Substitutions in a nanobody against a Rhizobium BON domain-containing protein

The target is a BON domain-containing protein from an unclassified Rhizobium, possibly a single domain of it: MFVNDIIPIGDDALSVAVRNRLQLELGLSHEAVRATVASGVVTLKGRLGSSGTREAAGATVASVRGVRRVVNDISTARTLGRFF

The starting nanobody, numbered sequentially along its chain: QVQLVESGGGLVQAGGSLRLSCAVSGRTSSIGTMGWFRQAPGKEREFVAGILWSSGRTYVADSAKGRFTISRDNAKNSVYLQMDSLKPEDTALYYCAAAEKQIYGTDIPAELFDYWGQGTQVTVSS

Structure prediction before any mutation:
Amino acid sequence: MFVNDIIPIGDDALSVAVRNRLQLELGLSHEAVRATVASGVVTLKGRLGSSGTREAAGATVASVRGVRRVVNDISTARTLGRFF
Amino acid sequence: QVQLVESGGGLVQAGGSLRLSCAVSGRTSSIGTMGWFRQAPGKEREFVAGILWSSGRTYVADSAKGRFTISRDNAKNSVYLQMDSLKPEDTALYYCAAAEKQIYGTDIPAELFDYWGQGTQVTVSS
């Protein structure tokens, strides 16, 4: 029997799951980190203040069900910037 | 620049083992991911195994899972590929590669890697 919950995980649904995981587990808004999804491949872009947070973002997204690959292209800002 | 030099290839009988080494030099602080790729005659270069430089997290392609292990030695700036239970279909030119980006997963295209070694030949006879 076909049921309403037989819905293939598409790129849009995966993008929402990834976005939610970043917000809920790490507190990272879409202004800080943008995730784009194509065929289970997630590319992360943005700027974060530490390499530790960047690595946490990559690892967190890699753990989301349906994610096949993560390319973590987040840059880290200098912490010595005049305005932080 | 990053320079990569592979060693440890050779001829081995099926069922045997080899350990490949990759000496890493230059601007190693810019490395996010190290990987091994291989290319058999008439085929495209394919991912074998990868390791995230900072965390040590590893990924191994399905064709090598359970038989190959990637590791690193921080003190020597070296990456290793231990290859056990070798099969004739493992015969290939094996390349060490480095990427500045952190790349997670086992289906990784070669074009994501920025630096490449010259390759070391592995030949597995039946």

All structures and binding effects described here are computed predictions, not experimental measurements.

1. The first candidate combines I103→K and Y104→K in CDR3, and its predicted affinity is far lower than that of the starting design, which remains the parent. In the parent, binder I103 rests against target R69, while Y104 lies against target G58, A62 and V70 and forms a backbone hydrogen bond with V70. The candidate has no reliable pose. Lysines plausibly suit neither this nonpolar patch nor the nearby positive charge, though their effects cannot be separated.

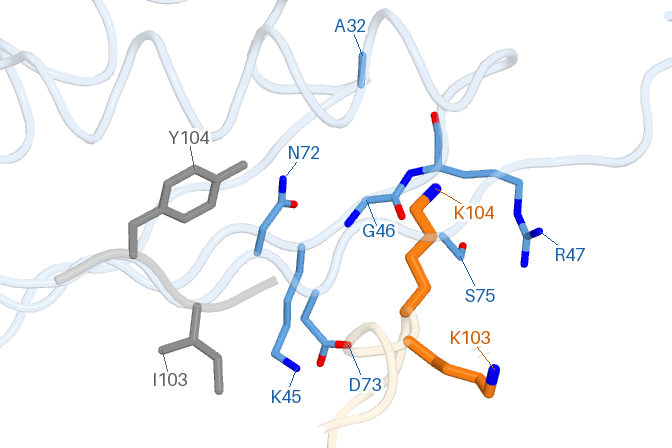
Y104→K and I103→K laid onto the parent's pose, with old side chains gray, new ones orange and target residues, including R47, N72 and D73, blue. Here and below, any dashes link polar atoms that lie close in one sampled model; a bond that most other predictions lack is treated as absent in the text.

2. With Q102→S and P109→D in CDR3, the candidate underperforms in silico and is set aside. The parent's Q102 hydrogen-bonds to target N72, both backbone to backbone and through a side chain, and its P109 sits against target R69. An aspartate might seem a natural partner for that arginine, but no dependable pose emerges to show a pairing. Either substitution could be responsible.

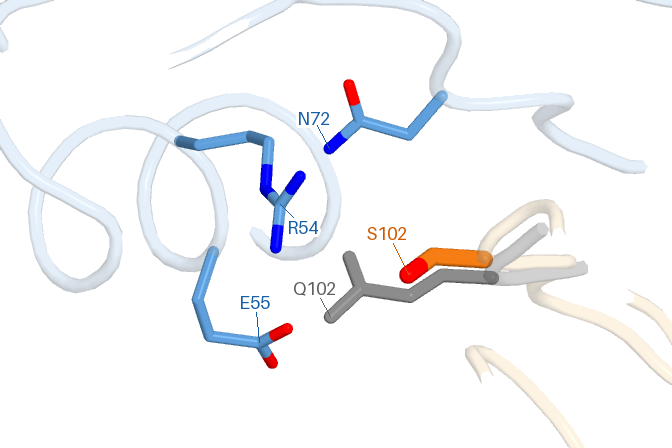
Q102→S beside target R54, E55 and N72.

3. Next come I31→T in CDR1 and K101→L in CDR3. The predicted effect is positive, and this candidate becomes the parent. Binder position 31 makes no consistent target contact before or after. K101 lay against target V71 and D73, whereas L101 keeps only the contact with D73. Leucine may be cheaper to bury than a charged lysine, but the contacts show no gain, and neither substitution can be credited alone.

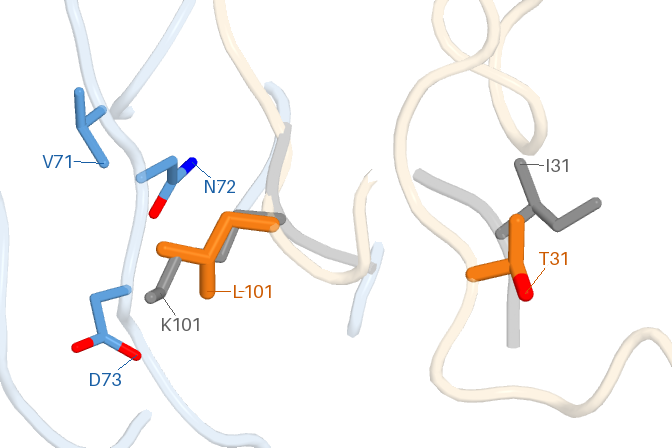
K101→L and I31→T, with target V71, N72 and D73.

4. I103→E, in CDR3, gives a candidate that is expected to be a much weaker binder, so isoleucine stays. Binder I103 rests against target R69, and with glutamate the complex can no longer be modelled with confidence. An opposite charge is evidently not enough here. The branched, nonpolar isoleucine may help hold this part of the loop in shape.

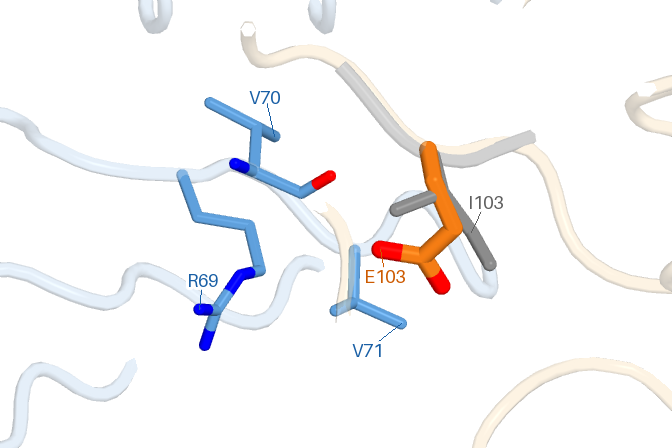
I103→E laid onto the parent's pose, near target R69, V70 and V71.

5. The CDR3 substitution Q102→G outperforms the parent in silico and is carried forward. Glycine gives up the additional hydrogen bond that glutamine made to target N72 but keeps the one between their backbones. This suggests that the main chain is what matters at binder position 102. Removing a long polar side chain may let the loop settle more easily against the target's strand.

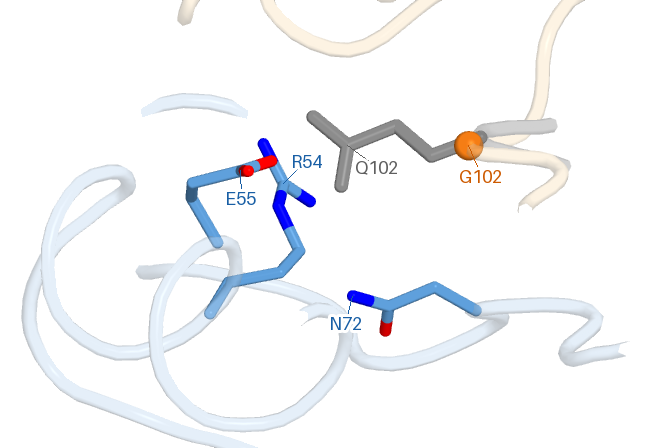
Q102→G beside target R54, E55 and N72.

6. With L112→D, late in CDR3, predicted affinity is higher, and the candidate takes over as parent. Binder L112 only grazed target R69 and V71, whereas D112 forms a salt bridge with R69. Elsewhere, binder L101 gains contact with target V71, and binder D107 loses a backbone hydrogen bond to R69. The likely benefit is that an underused nonpolar side chain gives way to a charge that complements the target.

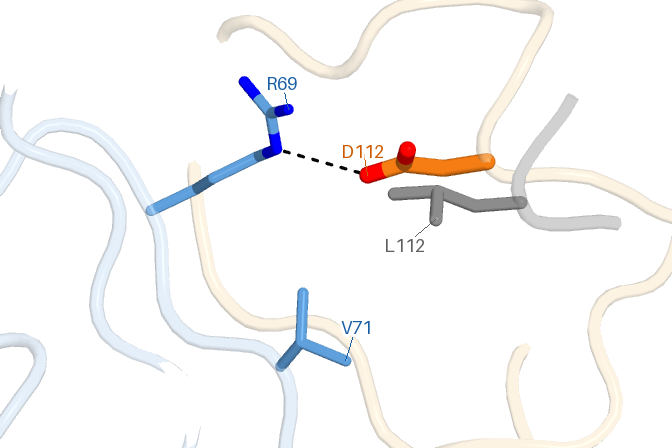
L112→D with target R69 and V71.

7. A candidate carrying I108→Y in CDR3 ranks far lower and is dropped. Binder I108 makes only glancing contact with target R69, yet tyrosine leaves the complex without a credible pose. So small a contact does not explain the result. The isoleucine may support the loop's own fold in a way that a larger aromatic ring cannot.

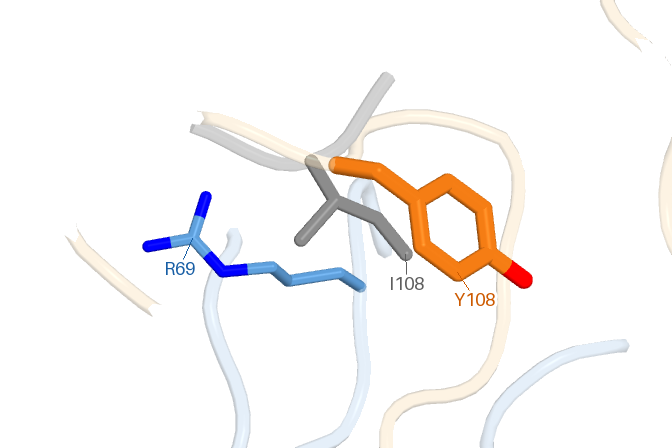
I108→Y next to target R69.

8. G102→P, in CDR3, leaves predicted affinity essentially unchanged, and the parent keeps its glycine. Binder P102 preserves the backbone hydrogen bond with target N72 and adds close contact with target R54 and N72, while binder R57 in CDR2 loses its contact with target A59. These changes may cancel. Since rigid proline does about as well, glycine's flexibility is probably not the source of its advantage.

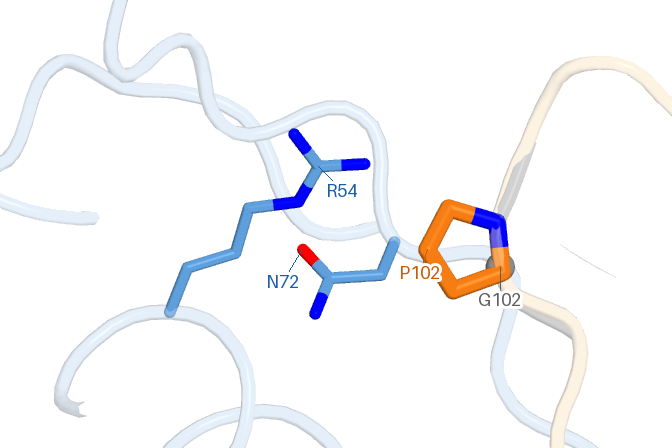
G102→P with target R54 and N72.

9. Y104→W and D107→F enter CDR3 together, and the predicted effect is strongly negative, so neither is kept. In the current parent, binder Y104 nestles against E55, G58, A59 and A62 on the target's helix and V70 and N72 on its strand. It also hydrogen-bonds to E55, N72 and the V70 backbone, whereas binder D107 only brushes target R69. No trustworthy pose is found for the candidate. Tryptophan is bulkier and lacks tyrosine's hydroxyl, but the phenylalanine could also contribute.

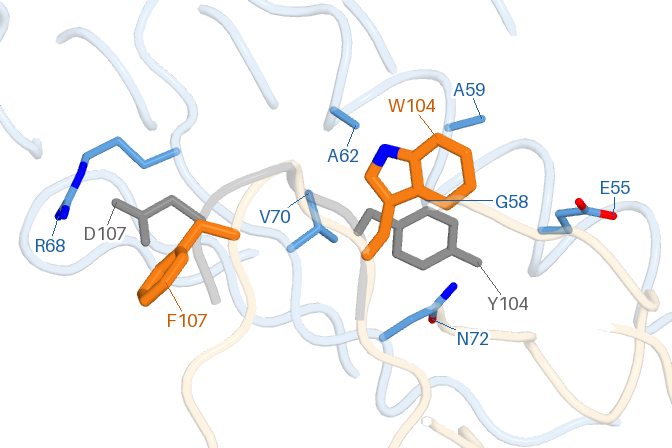
Y104→W and D107→F, with target E55, G58, A59, A62, R68, V70 and N72.

10. Pairing T31→V in CDR1 with G102→Q in CDR3 makes the candidate underperform by a wide margin in silico, and the parent stands. Binder T31 by now rests against target R54, a contact that valine loses. Q102 keeps the backbone bond with target N72 and adds a hydrogen bond to target E55, but the pose shifts. Binder S55 and R57 lose their hydrogen bond and salt bridge, respectively, to E55. Binder S54 bonds to E55 instead, and binder I103 and D107 gain contacts with target R69. Glutamine may compete with CDR2 for E55, though valine's part is unresolved.

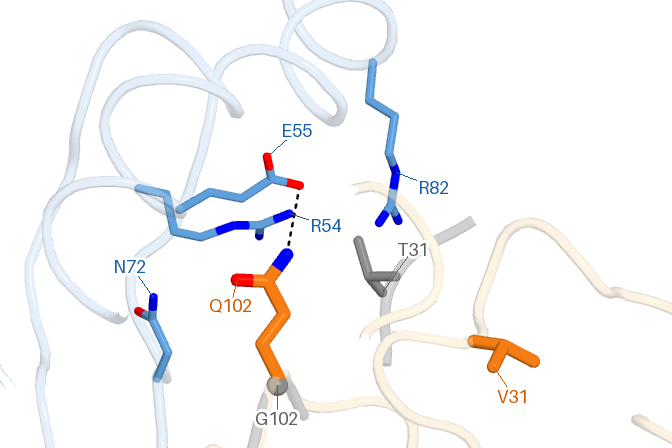
G102→Q and T31→V, with target R54, E55, N72 and R82.

11. For the CDR3 pair G102→K and G105→E, predicted affinity is far lower, and both glycines stay. In the parent, G102 makes the backbone bond with target N72, and G105 lightly touches target R68 and R69. The candidate cannot be placed reliably. Lysine would bring positive charge near target R54, and position 105 may need glycine's small size or backbone freedom, but neither explanation is tested alone.

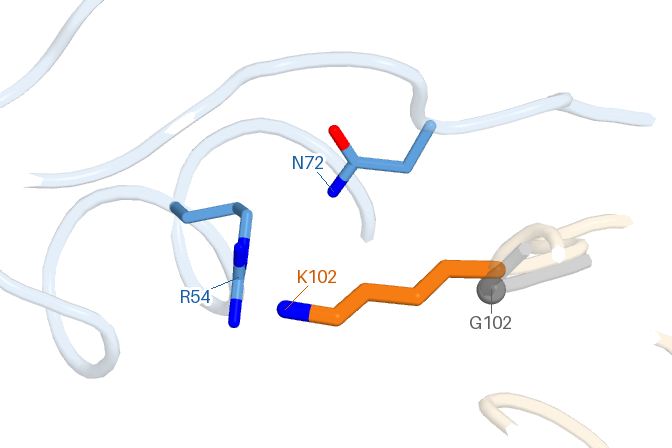
G102→K laid onto the parent's pose, near target R54 and N72.

12. The candidate with S55→V in CDR2 and G102→E in CDR3 is expected to be a much weaker binder and is not retained. Binder E102 forms a salt bridge with target R54 and keeps the backbone bond with target N72. Binder V55 still touches target E55 but lacks the hydroxyl that let serine hydrogen-bond to it, and binder R57 loses contact with target A59. The cost could come from the lost bond, the long side chain at 102, or both.

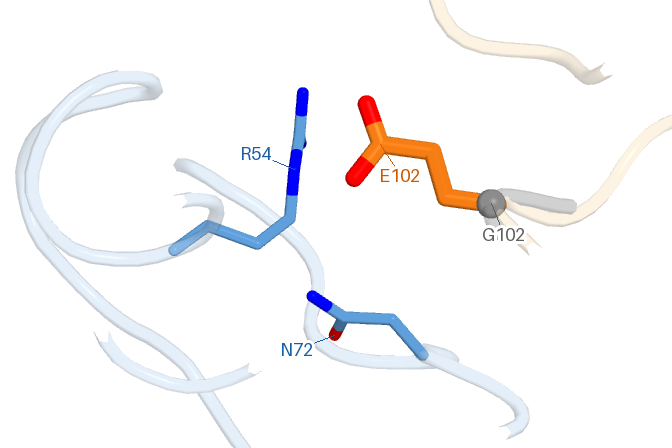
G102→E with target R54 and N72.

13. Y104→N, alone in CDR3, ranks far lower, and the parent is unchanged. Binder Y104 fills the space between the target's helix and strand while hydrogen-bonding to target E55 and N72. With asparagine, no convincing pose remains. Its amide can form hydrogen bonds, but it is probably too short and polar to replace the ring over target G58, A59, A62 and V70.

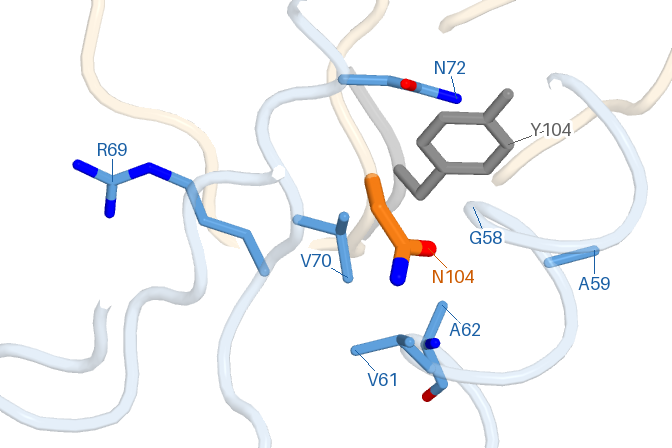
Y104→N laid onto the parent's pose, among target G58, A59, V61, A62, R69, V70 and N72.

14. Introducing I103→F and G105→D in CDR3 has a large negative predicted effect, and both are discarded. In this parent, I103 only skims target R69 and V70, as G105 does target R68 and R69. The candidate's pose is too uncertain to interpret. Both positions flank binder Y104, so added bulk at either may disturb the backbone that seats it, even with arginines near the new aspartate.

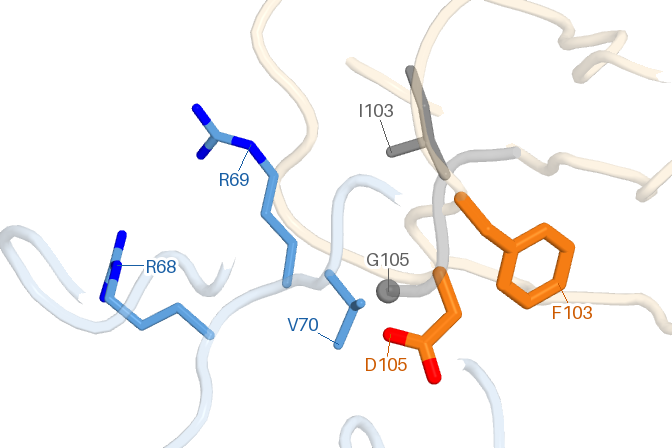
G105→D and I103→F laid onto the parent's pose, near target R68, R69 and V70.

15. With Y104→R in CDR3, the candidate falls far short of the parent in silico, so tyrosine is retained. Arginine could in principle pair with target E55, to which binder Y104 hydrogen-bonds, but no reliable pose appears. A flexible, charged side chain seems a poor match for the largely nonpolar surface under the ring. Together with the asparagine result, this suggests that polar interactions alone cannot replace tyrosine's fit.

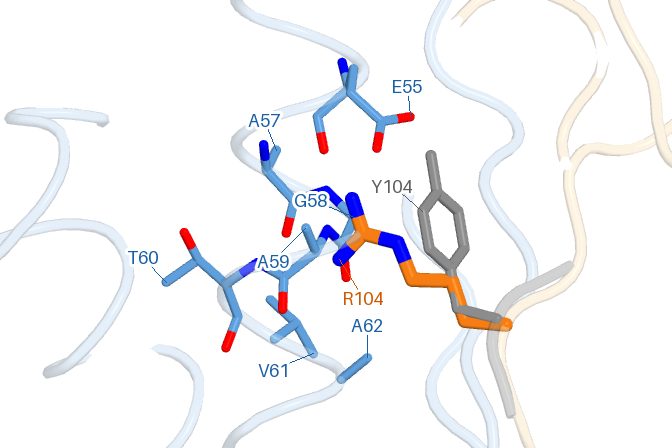
Y104→R laid onto the parent's pose, beside target E55, G58, A59, A62 and neighboring residues.

16. L101→Y, in CDR3, yields a much lower predicted affinity, and leucine stays. Binder Y101 lies against target V71 and D73 just as L101 does, and binder D107 even gains a salt bridge with target R68 and a backbone hydrogen bond to target R69. These contacts do not account for the drop. The larger ring may simply fit less comfortably.

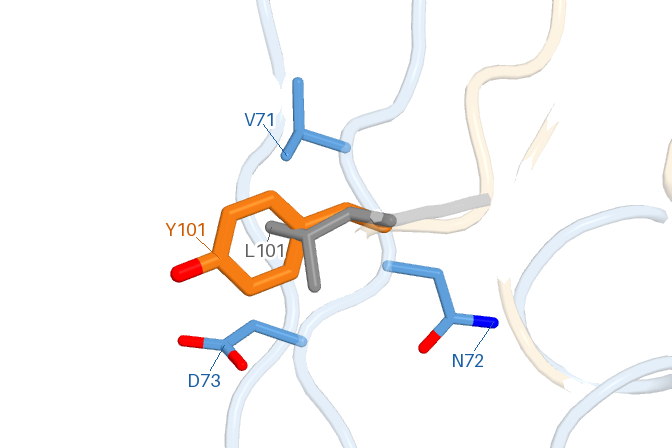
L101→Y with target V71, N72 and D73.

The best design overall is candidate 6, which carries I31→T, K101→L, Q102→G and L112→D. It has a confidently modelled interface and is expected to be a much stronger binder than the starting nanobody.

Its sequence is: QVQLVESGGGLVQAGGSLRLSCAVSGRTSSTGTMGWFRQAPGKEREFVAGILWSSGRTYVADSAKGRFTISRDNAKNSVYLQMDSLKPEDTALYYCAAAELGIYGTDIPAEDFDYWGQGTQVTVSS

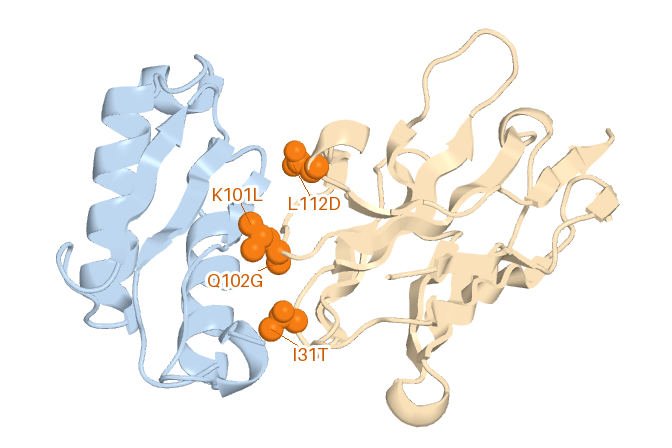
The final complex, with the target pale blue, the binder pale orange and side chains that differ from the start shown as orange spheres.

Against this target, the predictions favor a CDR3 that forms backbone hydrogen bonds with the target's strand, from binder position 102 to N72 and from 104 to V70. Tyrosine is the preferred residue at 104, where its ring covers the surface between helix and strand and its hydroxyl offers hydrogen bonding. Position 102 does best with glycine or proline, and 101 with a medium-sized nonpolar leucine against target V71 and D73. Target R69 is met by aspartate at binder 112 and proline at 109. Around the helix, the favored design places the hydroxyl of binder S55 and the positive charge of binder R57 at target E55, with binder T31 against target R54.

The predictions argue against replacing binder Y104, and against glutamate at 103 or tyrosine at 101 or 108. Long polar side chains at 102 and acidic ones at 105 also look unfavorable, although that evidence comes mostly from paired substitutions. Placing an acid near the target's arginines is not enough, and extra contacts do not ensure higher predicted affinity. The favored pattern is a well-placed charge on a loop that keeps its backbone pairing and its tyrosine seated.